Target, a winged helix-turn-helix domain-containing protein from Pseudomonas viridiflava: QRRNNRVMVVADLKFDLYTWEVYRNGKLLKLNPTSMKLLELLMRKSPHIVKRAELEDVVWGRDAPNSDSLRSNIHILRRTLHSGFDAPLLHTAHGLGYKLSKAE

Starting design, a 78-residue minibinder: SEADDLLDVAALAFMMYVIRRGGPEGLSGLERLLARFFRERFPDIDLDELADDLAASEDDQAITEEPVEEFAALVRAQ

Here is the predicted structure of the unmutated complex.
Amino acid sequence: QRRNNRVMVVADLKFDLYTWEVYRNGKLLKLNPTSMKLLELLMRKSPHIVKRAELEDVVWGRDAPNSDSLRSNIHILRRTLHSGFDAPLLHTAHGLGYKLSKAE
Amino acid sequence: SEADDLLDVAALAFMMYVIRRGGPEGLSGLERLLARFFRERFPDIDLDELADDLAASEDDQAITEEPVEEFAALVRAQ
């Protein structure tokens, strides 16, 4: 699937890298800065699993606030992406990490 | 805001702690207060999804009260 350098697309999710705005099916999503960083990496790697360590590194590097910080932020991101929409996009790969894709 | 974001993260981490310990039975007075703040902040949260997120990266983690302390500190700052 082809992408231009300004916009990343996964299913109905669009991330405009110039404006730093994220839309799902045309609706602007309100994302906190941590969610934006996580989403950017997940979209760049889609549909592949991104390991927990990679996600932690892009957000905090070596300075994660506590052991639950990624889990909490992934939960927030999942709620934002899925609330009001039928198809889940953010998937848990148990024991490995997370991926963003239309297919489970 | 950044302060609201930190509170959200701490509140969720606290509830993950509650899930790890086996549920709300036996919570201290402080923990019951924090659970009330969590419910006010996230009245419609799907606890099964939260438990799934916890399980995704959980193997043999020791259960600590760090999330209790962090959430309490942020609640006091309100």

The site centres on the target helix running from S67 to R79, with T92, H94, G95 and Y98 on neighbouring strands and a loop. The binder meets it mainly with helices 1 and 3 and the loop leading into helix 3. All structures here are modelled, and every effect reported comes from a computed assessment of the interface rather than a measurement. Each mutant is an edited binder, compared with the baseline, the best design so far.

V9M/Q61D changes V9 in helix 1, which rests against target S72 and hydrogen-bonds to it through the backbone, and loop residue Q61, which grazes target R71. With these edits, the binder is predicted to bind less strongly. The model cannot place it reliably, so neither edit can be singled out.

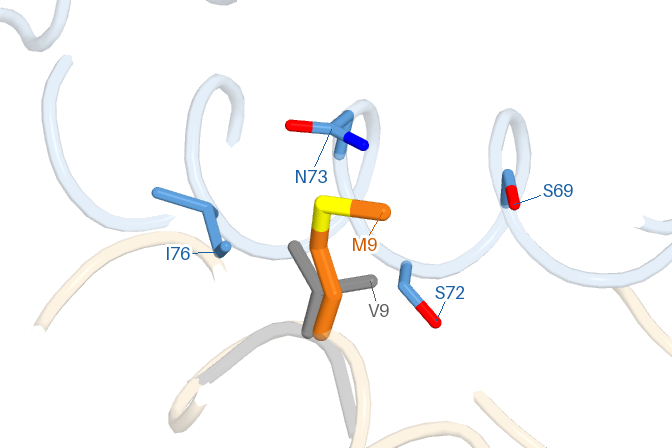
V9M beside target S69, S72, N73 and I76, with the old side chain in gray, the new one in orange and target residues in blue. These views use one predicted model apiece and draw its polar contacts as dashes; the description keeps to bonds found in a majority of the models.

I45M/E49R changes loop residue I45, which lies against target H75, and E49 in helix 3, at the fringe of target H75 and R78. On this prediction, the pair would make binding weaker. No dependable pose emerges, though an arginine near target R78 could bring charge repulsion.

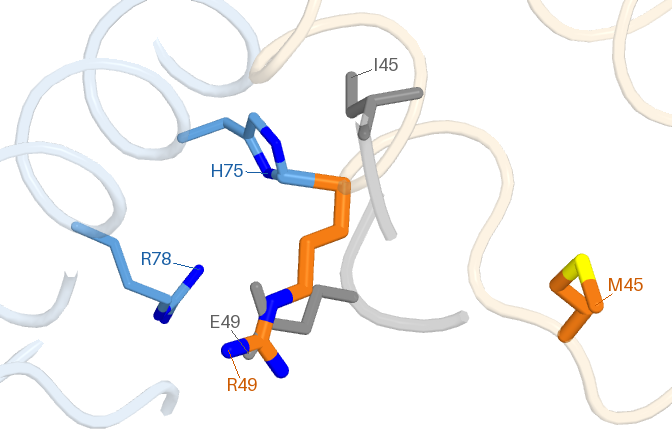
I45M and E49R with target H75 and R78.

L74Y replaces a helix 4 leucine that has no lasting contact with the target. Predicted engagement of the target wanes. The pose becomes uncertain, and interface contacts offer no explanation; the larger ring may disturb the binder's own packing.

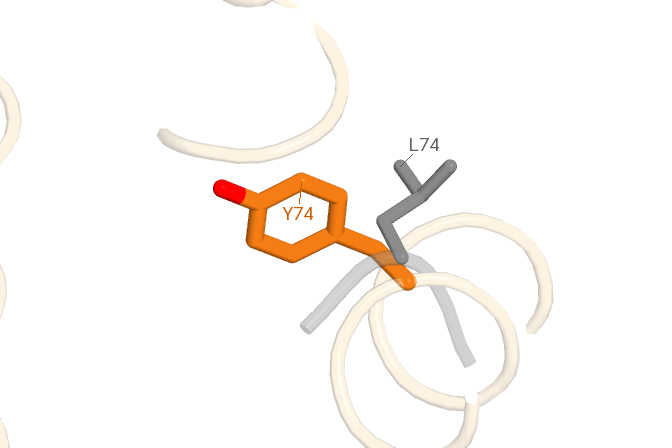
L74Y laid onto the baseline pose, with no target residue near enough to draw.

A13K changes a helix 1 alanine that touches target D68 and makes a backbone hydrogen bond to target S72. The variant gains a great deal of predicted affinity and becomes the baseline. K13 lies along target D68 and S69 and hydrogen-bonds to S69. Binder M16 picks up target D68 and binder A56 picks up target H94, while binder V9 and L50 loosen from target S72 and H75. The lysine's reach probably helps, and its charge suits the vicinity of an aspartate, although no salt bridge appears.

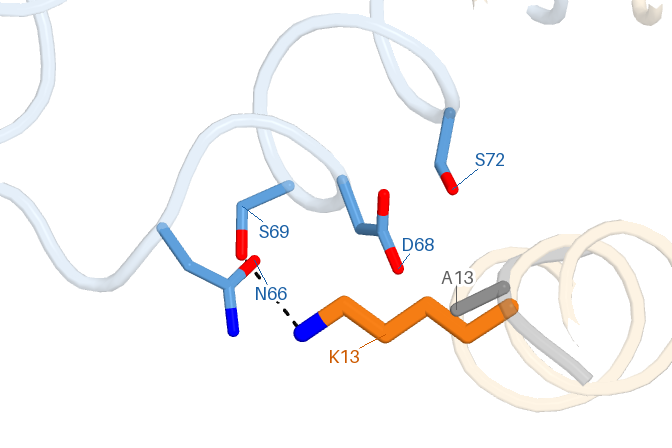
A13K with target N66, D68, S69 and S72.

L12M/F42L changes L12 in helix 1, which sits on target S72, H75 and I76, and loop residue F42, which leans on target R79. Benchmarked against the baseline, this mutant ranks higher for predicted binding, and both edits are kept. M12 retains target S72 and I76, while L42 only brushes R79. Binder D44 and I45 now meet target R79, and binder D46 forms a salt bridge with target R78, although K13 leaves target D68 and I45 leaves target H75. The loop seems to settle differently, but the credit cannot be divided between the edits.

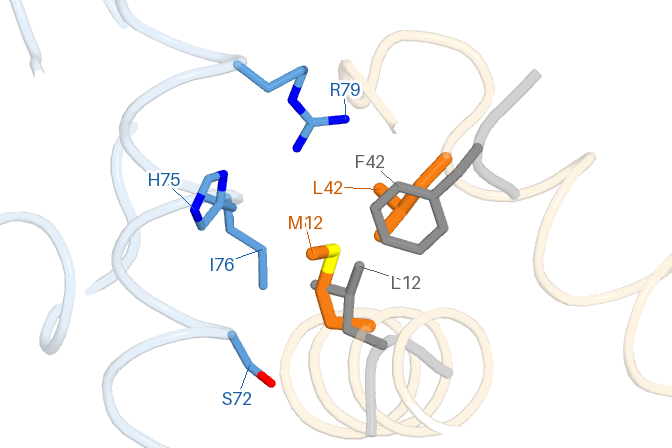
L12M and F42L with target S72, H75, I76 and R79.

M12F replaces the methionine lying on target S72 and I76. Introducing it sharply lowers predicted affinity. F12 touches both residues and target H75 as well, but the salt bridge from binder D46 to target R78 disappears. A rigid ring may be too bulky for a spot that accommodates leucine or methionine.

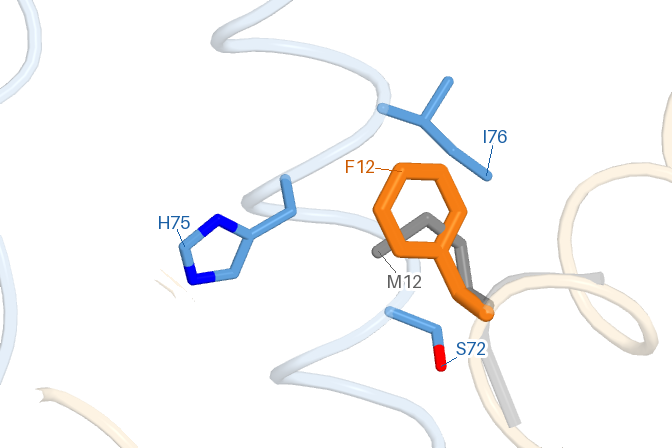
M12F with target S72, H75 and I76.

D53N/D60Y changes D53 in helix 3, which forms a salt bridge with target R71, hydrogen-bonds to target H75 and Y98, and touches target T92. It also changes loop residue D60, which sits near the like charge of target D68. So edited, the binder is expected to bind far less strongly. It has no reliable pose. Losing the charge at the centre of the D53 network is a plausible cause, though D60Y may contribute.

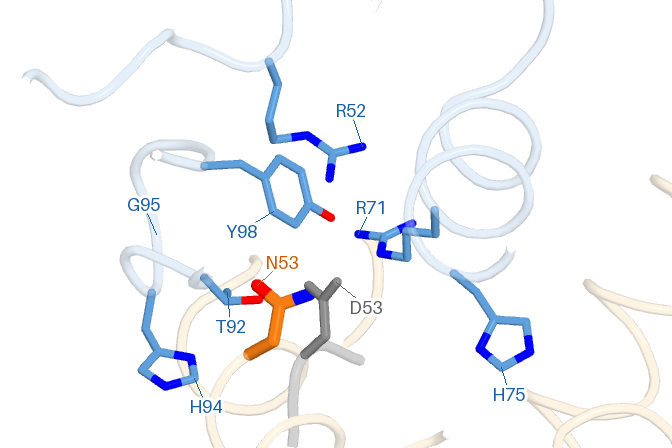
D53N with target R52, R71, H75, T92, H94, G95 and Y98.

A56S/E58W changes A56 in helix 3, which rests on target H94, and loop residue E58, which has no steady partner on the target. The prediction is that these edits would weaken binding. S56 still meets H94, and W58 finds no partner. Binder E49 loses target H75, while binder M12 and L42 gain target H75 and R79. These shifts do not clearly explain the decline.

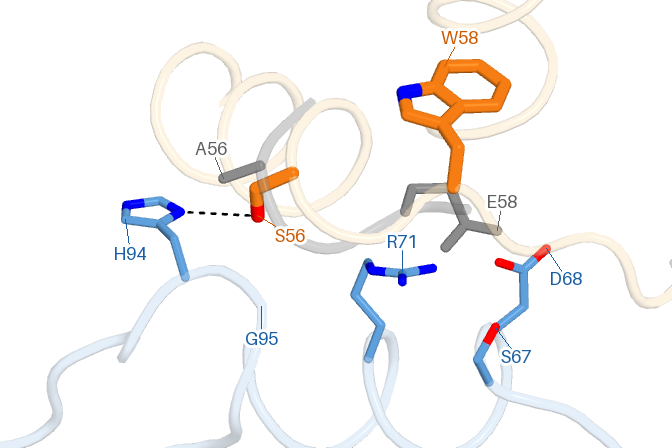
A56S and E58W with target S67, D68, R71, H94 and G95.

M16R/S57G changes M16 in helix 1, which lies across target D68 and R71, and loop residue S57, which hydrogen-bonds to that same arginine. Modelled engagement falls off steeply. The model settles on no pose. R16 would put positive charge beside target R71 and G57 removes a hydroxyl, so either edit could be responsible.

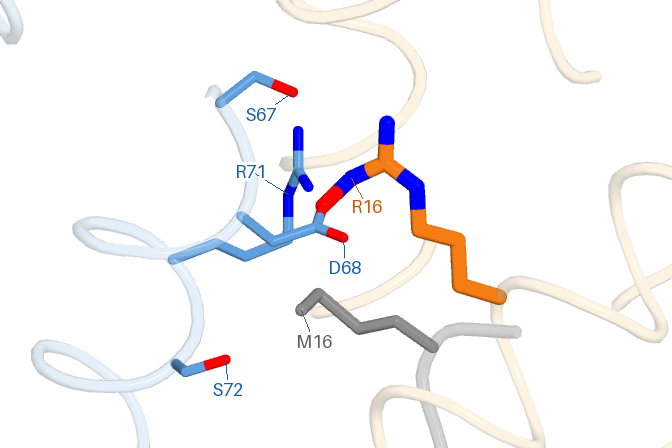
M16R with target S67, D68, R71 and S72.

V9S/A62S changes V9, now only skimming target S72, N73 and I76, and loop residue A62, which makes no regular target contact. The variant loses much of its predicted affinity. Its placement is uncertain, and such light prior contacts do not account for so large an effect.

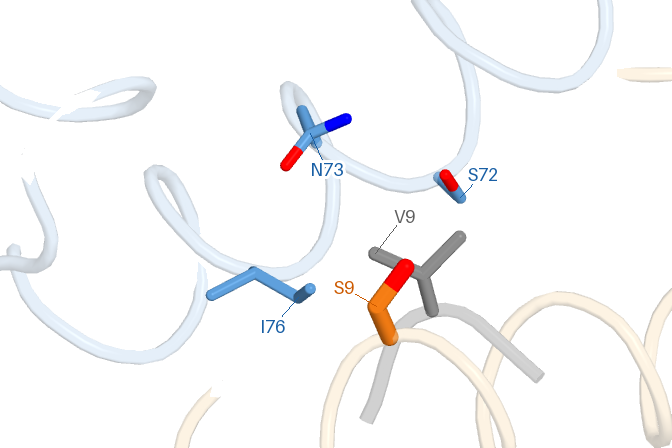
V9S with target S72, N73 and I76.

I63L changes a loop isoleucine with no persistent target contact. Against the baseline, it ranks about equally for predicted binding and is not kept. L63 just reaches target S67 and D68, and a swap between similar side chains at the rim probably matters little.

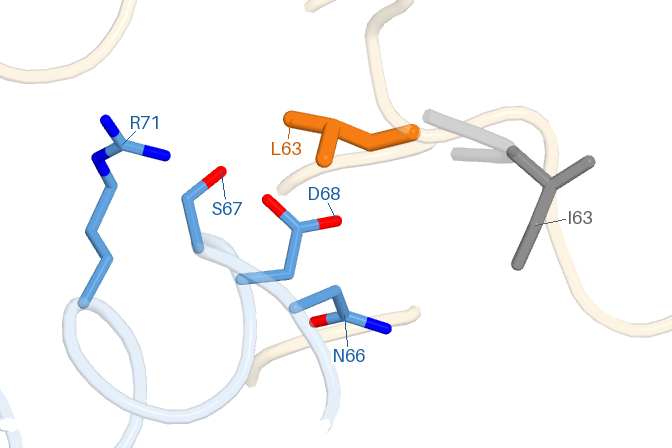
I63L with target N66, S67, D68 and R71.

M16Q replaces the methionine spanning target D68 and R71. Introducing glutamine greatly lowers computed affinity. Q16 keeps both contacts and adds hydrogen bonds to target S72 and the backbone of target D68. Binder D5, V9 and M12 also gain contacts, but M12 leaves target I76, and binder D44 and I45 leave target R79. The new hydrogen bonds may not repay the cost of burying a polar amide, and they seem to shift the binder off its other supports.

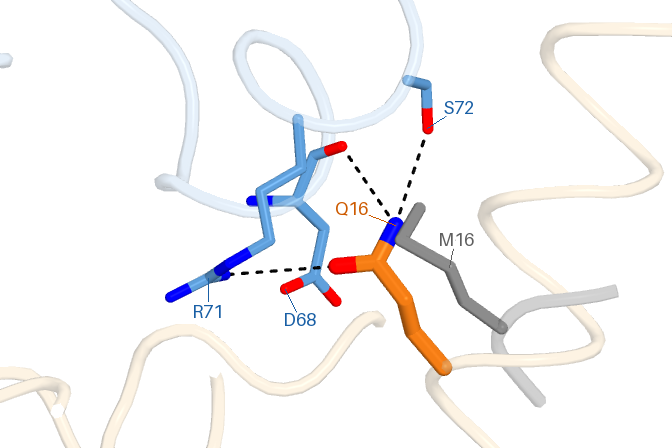
M16Q with target D68, R71 and S72.

M16I/L33I changes the same methionine on target D68 and R71, together with L33 in helix 2, which has no regular contact with the target. With this pair, the binder is predicted to bind more strongly, and the mutant becomes the baseline. I16 keeps the same partners, and I33 stays off the interface. A compact nonpolar side chain may fit well against the hydrocarbon part of target R71, but the contacts do not reveal which edit helps.

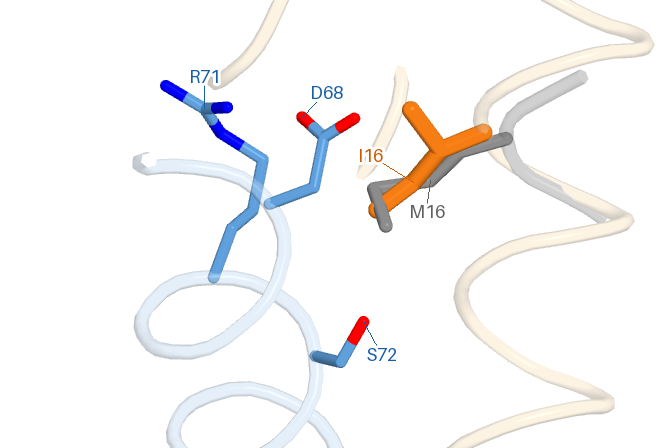
M16I with target D68, R71 and S72.

E49P/D52F changes two helix 3 residues: E49, which now lies against target R78 in a salt bridge, and D52, which grazes target H94. On this prediction, binding would be much weaker. No trustworthy pose remains. Proline removes the charge pairing and could distort the helix, though the phenylalanine may also play a part.

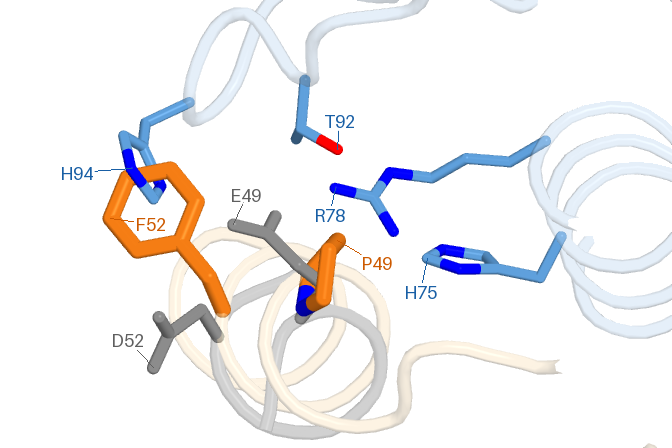
E49P and D52F laid onto the baseline pose, with target H75, R78, T92 and H94.

E2D/A56D changes E2 in helix 1, which has no stable target contact, and A56, resting on target H94. Predicted engagement drops markedly. D2 remains unengaged, while D56 hydrogen-bonds to target H94 and the backbone of target G95. Binder D53 gains a salt bridge with target R52, and binder D59 loses a hydrogen bond to target S67. Together with the serine result, this suggests that polar groups suit position 56 poorly, although neither was tested alone.

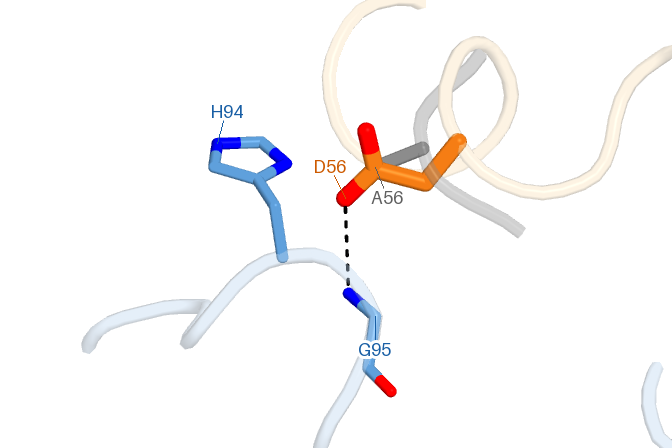
A56D with target H94 and G95.

F37R/I45M changes F37 in helix 2, with no steady contact on the target, and loop residue I45, which lies against target R79. The variant gains predicted affinity, and both edits are carried forward. R37 stays clear of the target, while M45 spans target H75 and R79. Binder L42 closes on target R79, and binder D44 loses target R79 and S83. Methionine's reach may help it bridge two helical turns. However, I45M also appeared with E49R in a less favored mutant of the starting design, so any benefit may depend on context or come from F37R.

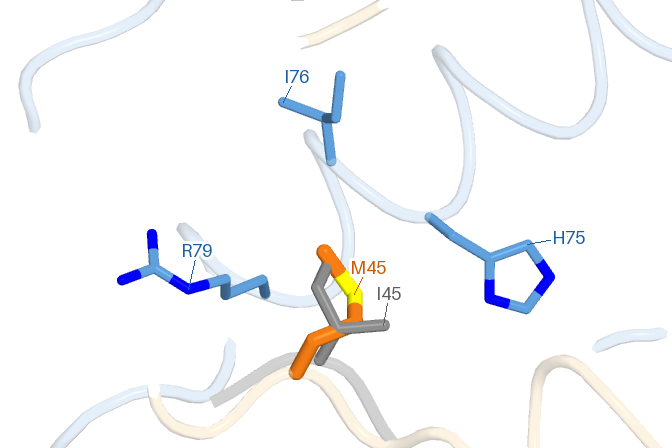
I45M with target H75, I76 and R79.

K13S/D52T changes K13, which lies against target S69 and hydrogen-bonds to it, and D52, at the edge of target H94. Relative to the baseline, this mutant ranks far lower for predicted binding. S13 hydrogen-bonds to target S72 instead, and T52 still only grazes H94. Like the original alanine, serine appears too short to reach S69, which is the likelier cause, though D52T is not excluded.

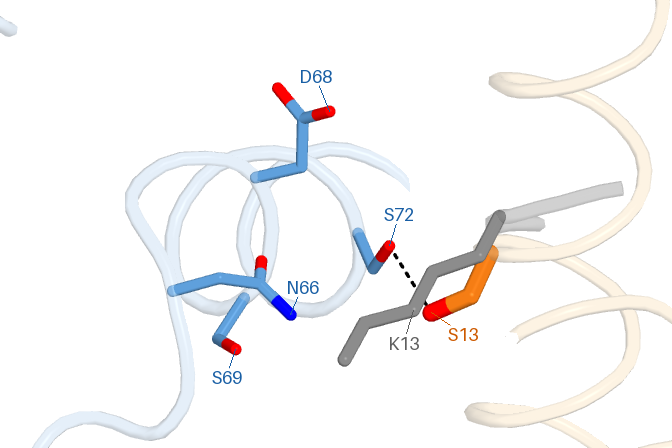
K13S with target N66, D68, S69 and S72.

The best design overall carries L12M/A13K/M16I/L33I/F37R/F42L/I45M. It ranks far above the start for predicted binding, and its interface is modelled with confidence.

Final sequence: SEADDLLDVAAMKFMIYVIRRGGPEGLSGLERILARRFRERLPDMDLDELADDLAASEDDQAITEEPVEEFAALVRAQ

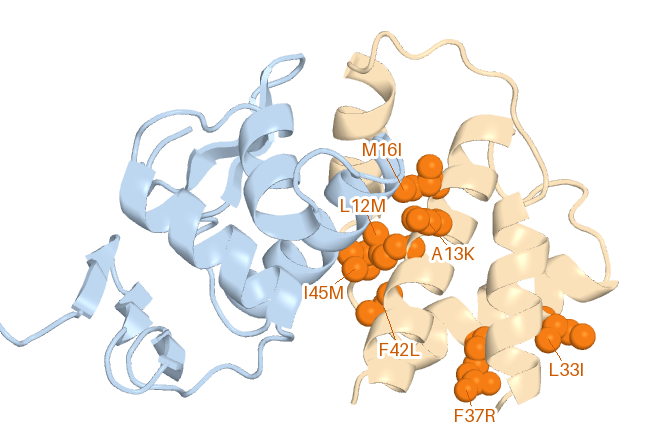
The final complex, with the target in pale blue, the binder in pale orange and side chains that differ from the start as orange spheres.

Against this target, the predictions favor a binder that covers the exposed helix with nonpolar side chains and pairs its charges. On binder helix 1, they favor lysine at 13 reaching target S69, the clearest single gain. They also favor methionine at 12 on target S72 and I76, and a nonpolar residue such as isoleucine at 16 on target D68 and R71. Binder R20 pairs with target D68 in both the first and final designs, though it is never varied.

In the binder loop, L42 and M45 cover target R79, M45 also reaches target H75, and D46 pairs with target R78. On binder helix 3, the favored arrangement keeps D53 among target R71, H75, T92 and Y98, an acidic E49 near target R78 and T92, L50 and L54 against target R71, and a small nonpolar A56 on target H94.

The predictions disfavor phenylalanine at binder position 12 and glutamine at 16. With less certainty, because these edits came in pairs, they also disfavor replacing V9, shortening K13, neutralizing D53, making position 56 polar, putting proline at 49, and placing arginine at 16 or 49 beside the target's own arginines. Extra hydrogen bonds alone are a poor guide, since M16Q and E2D/A56D both add them and both lose much of their predicted affinity.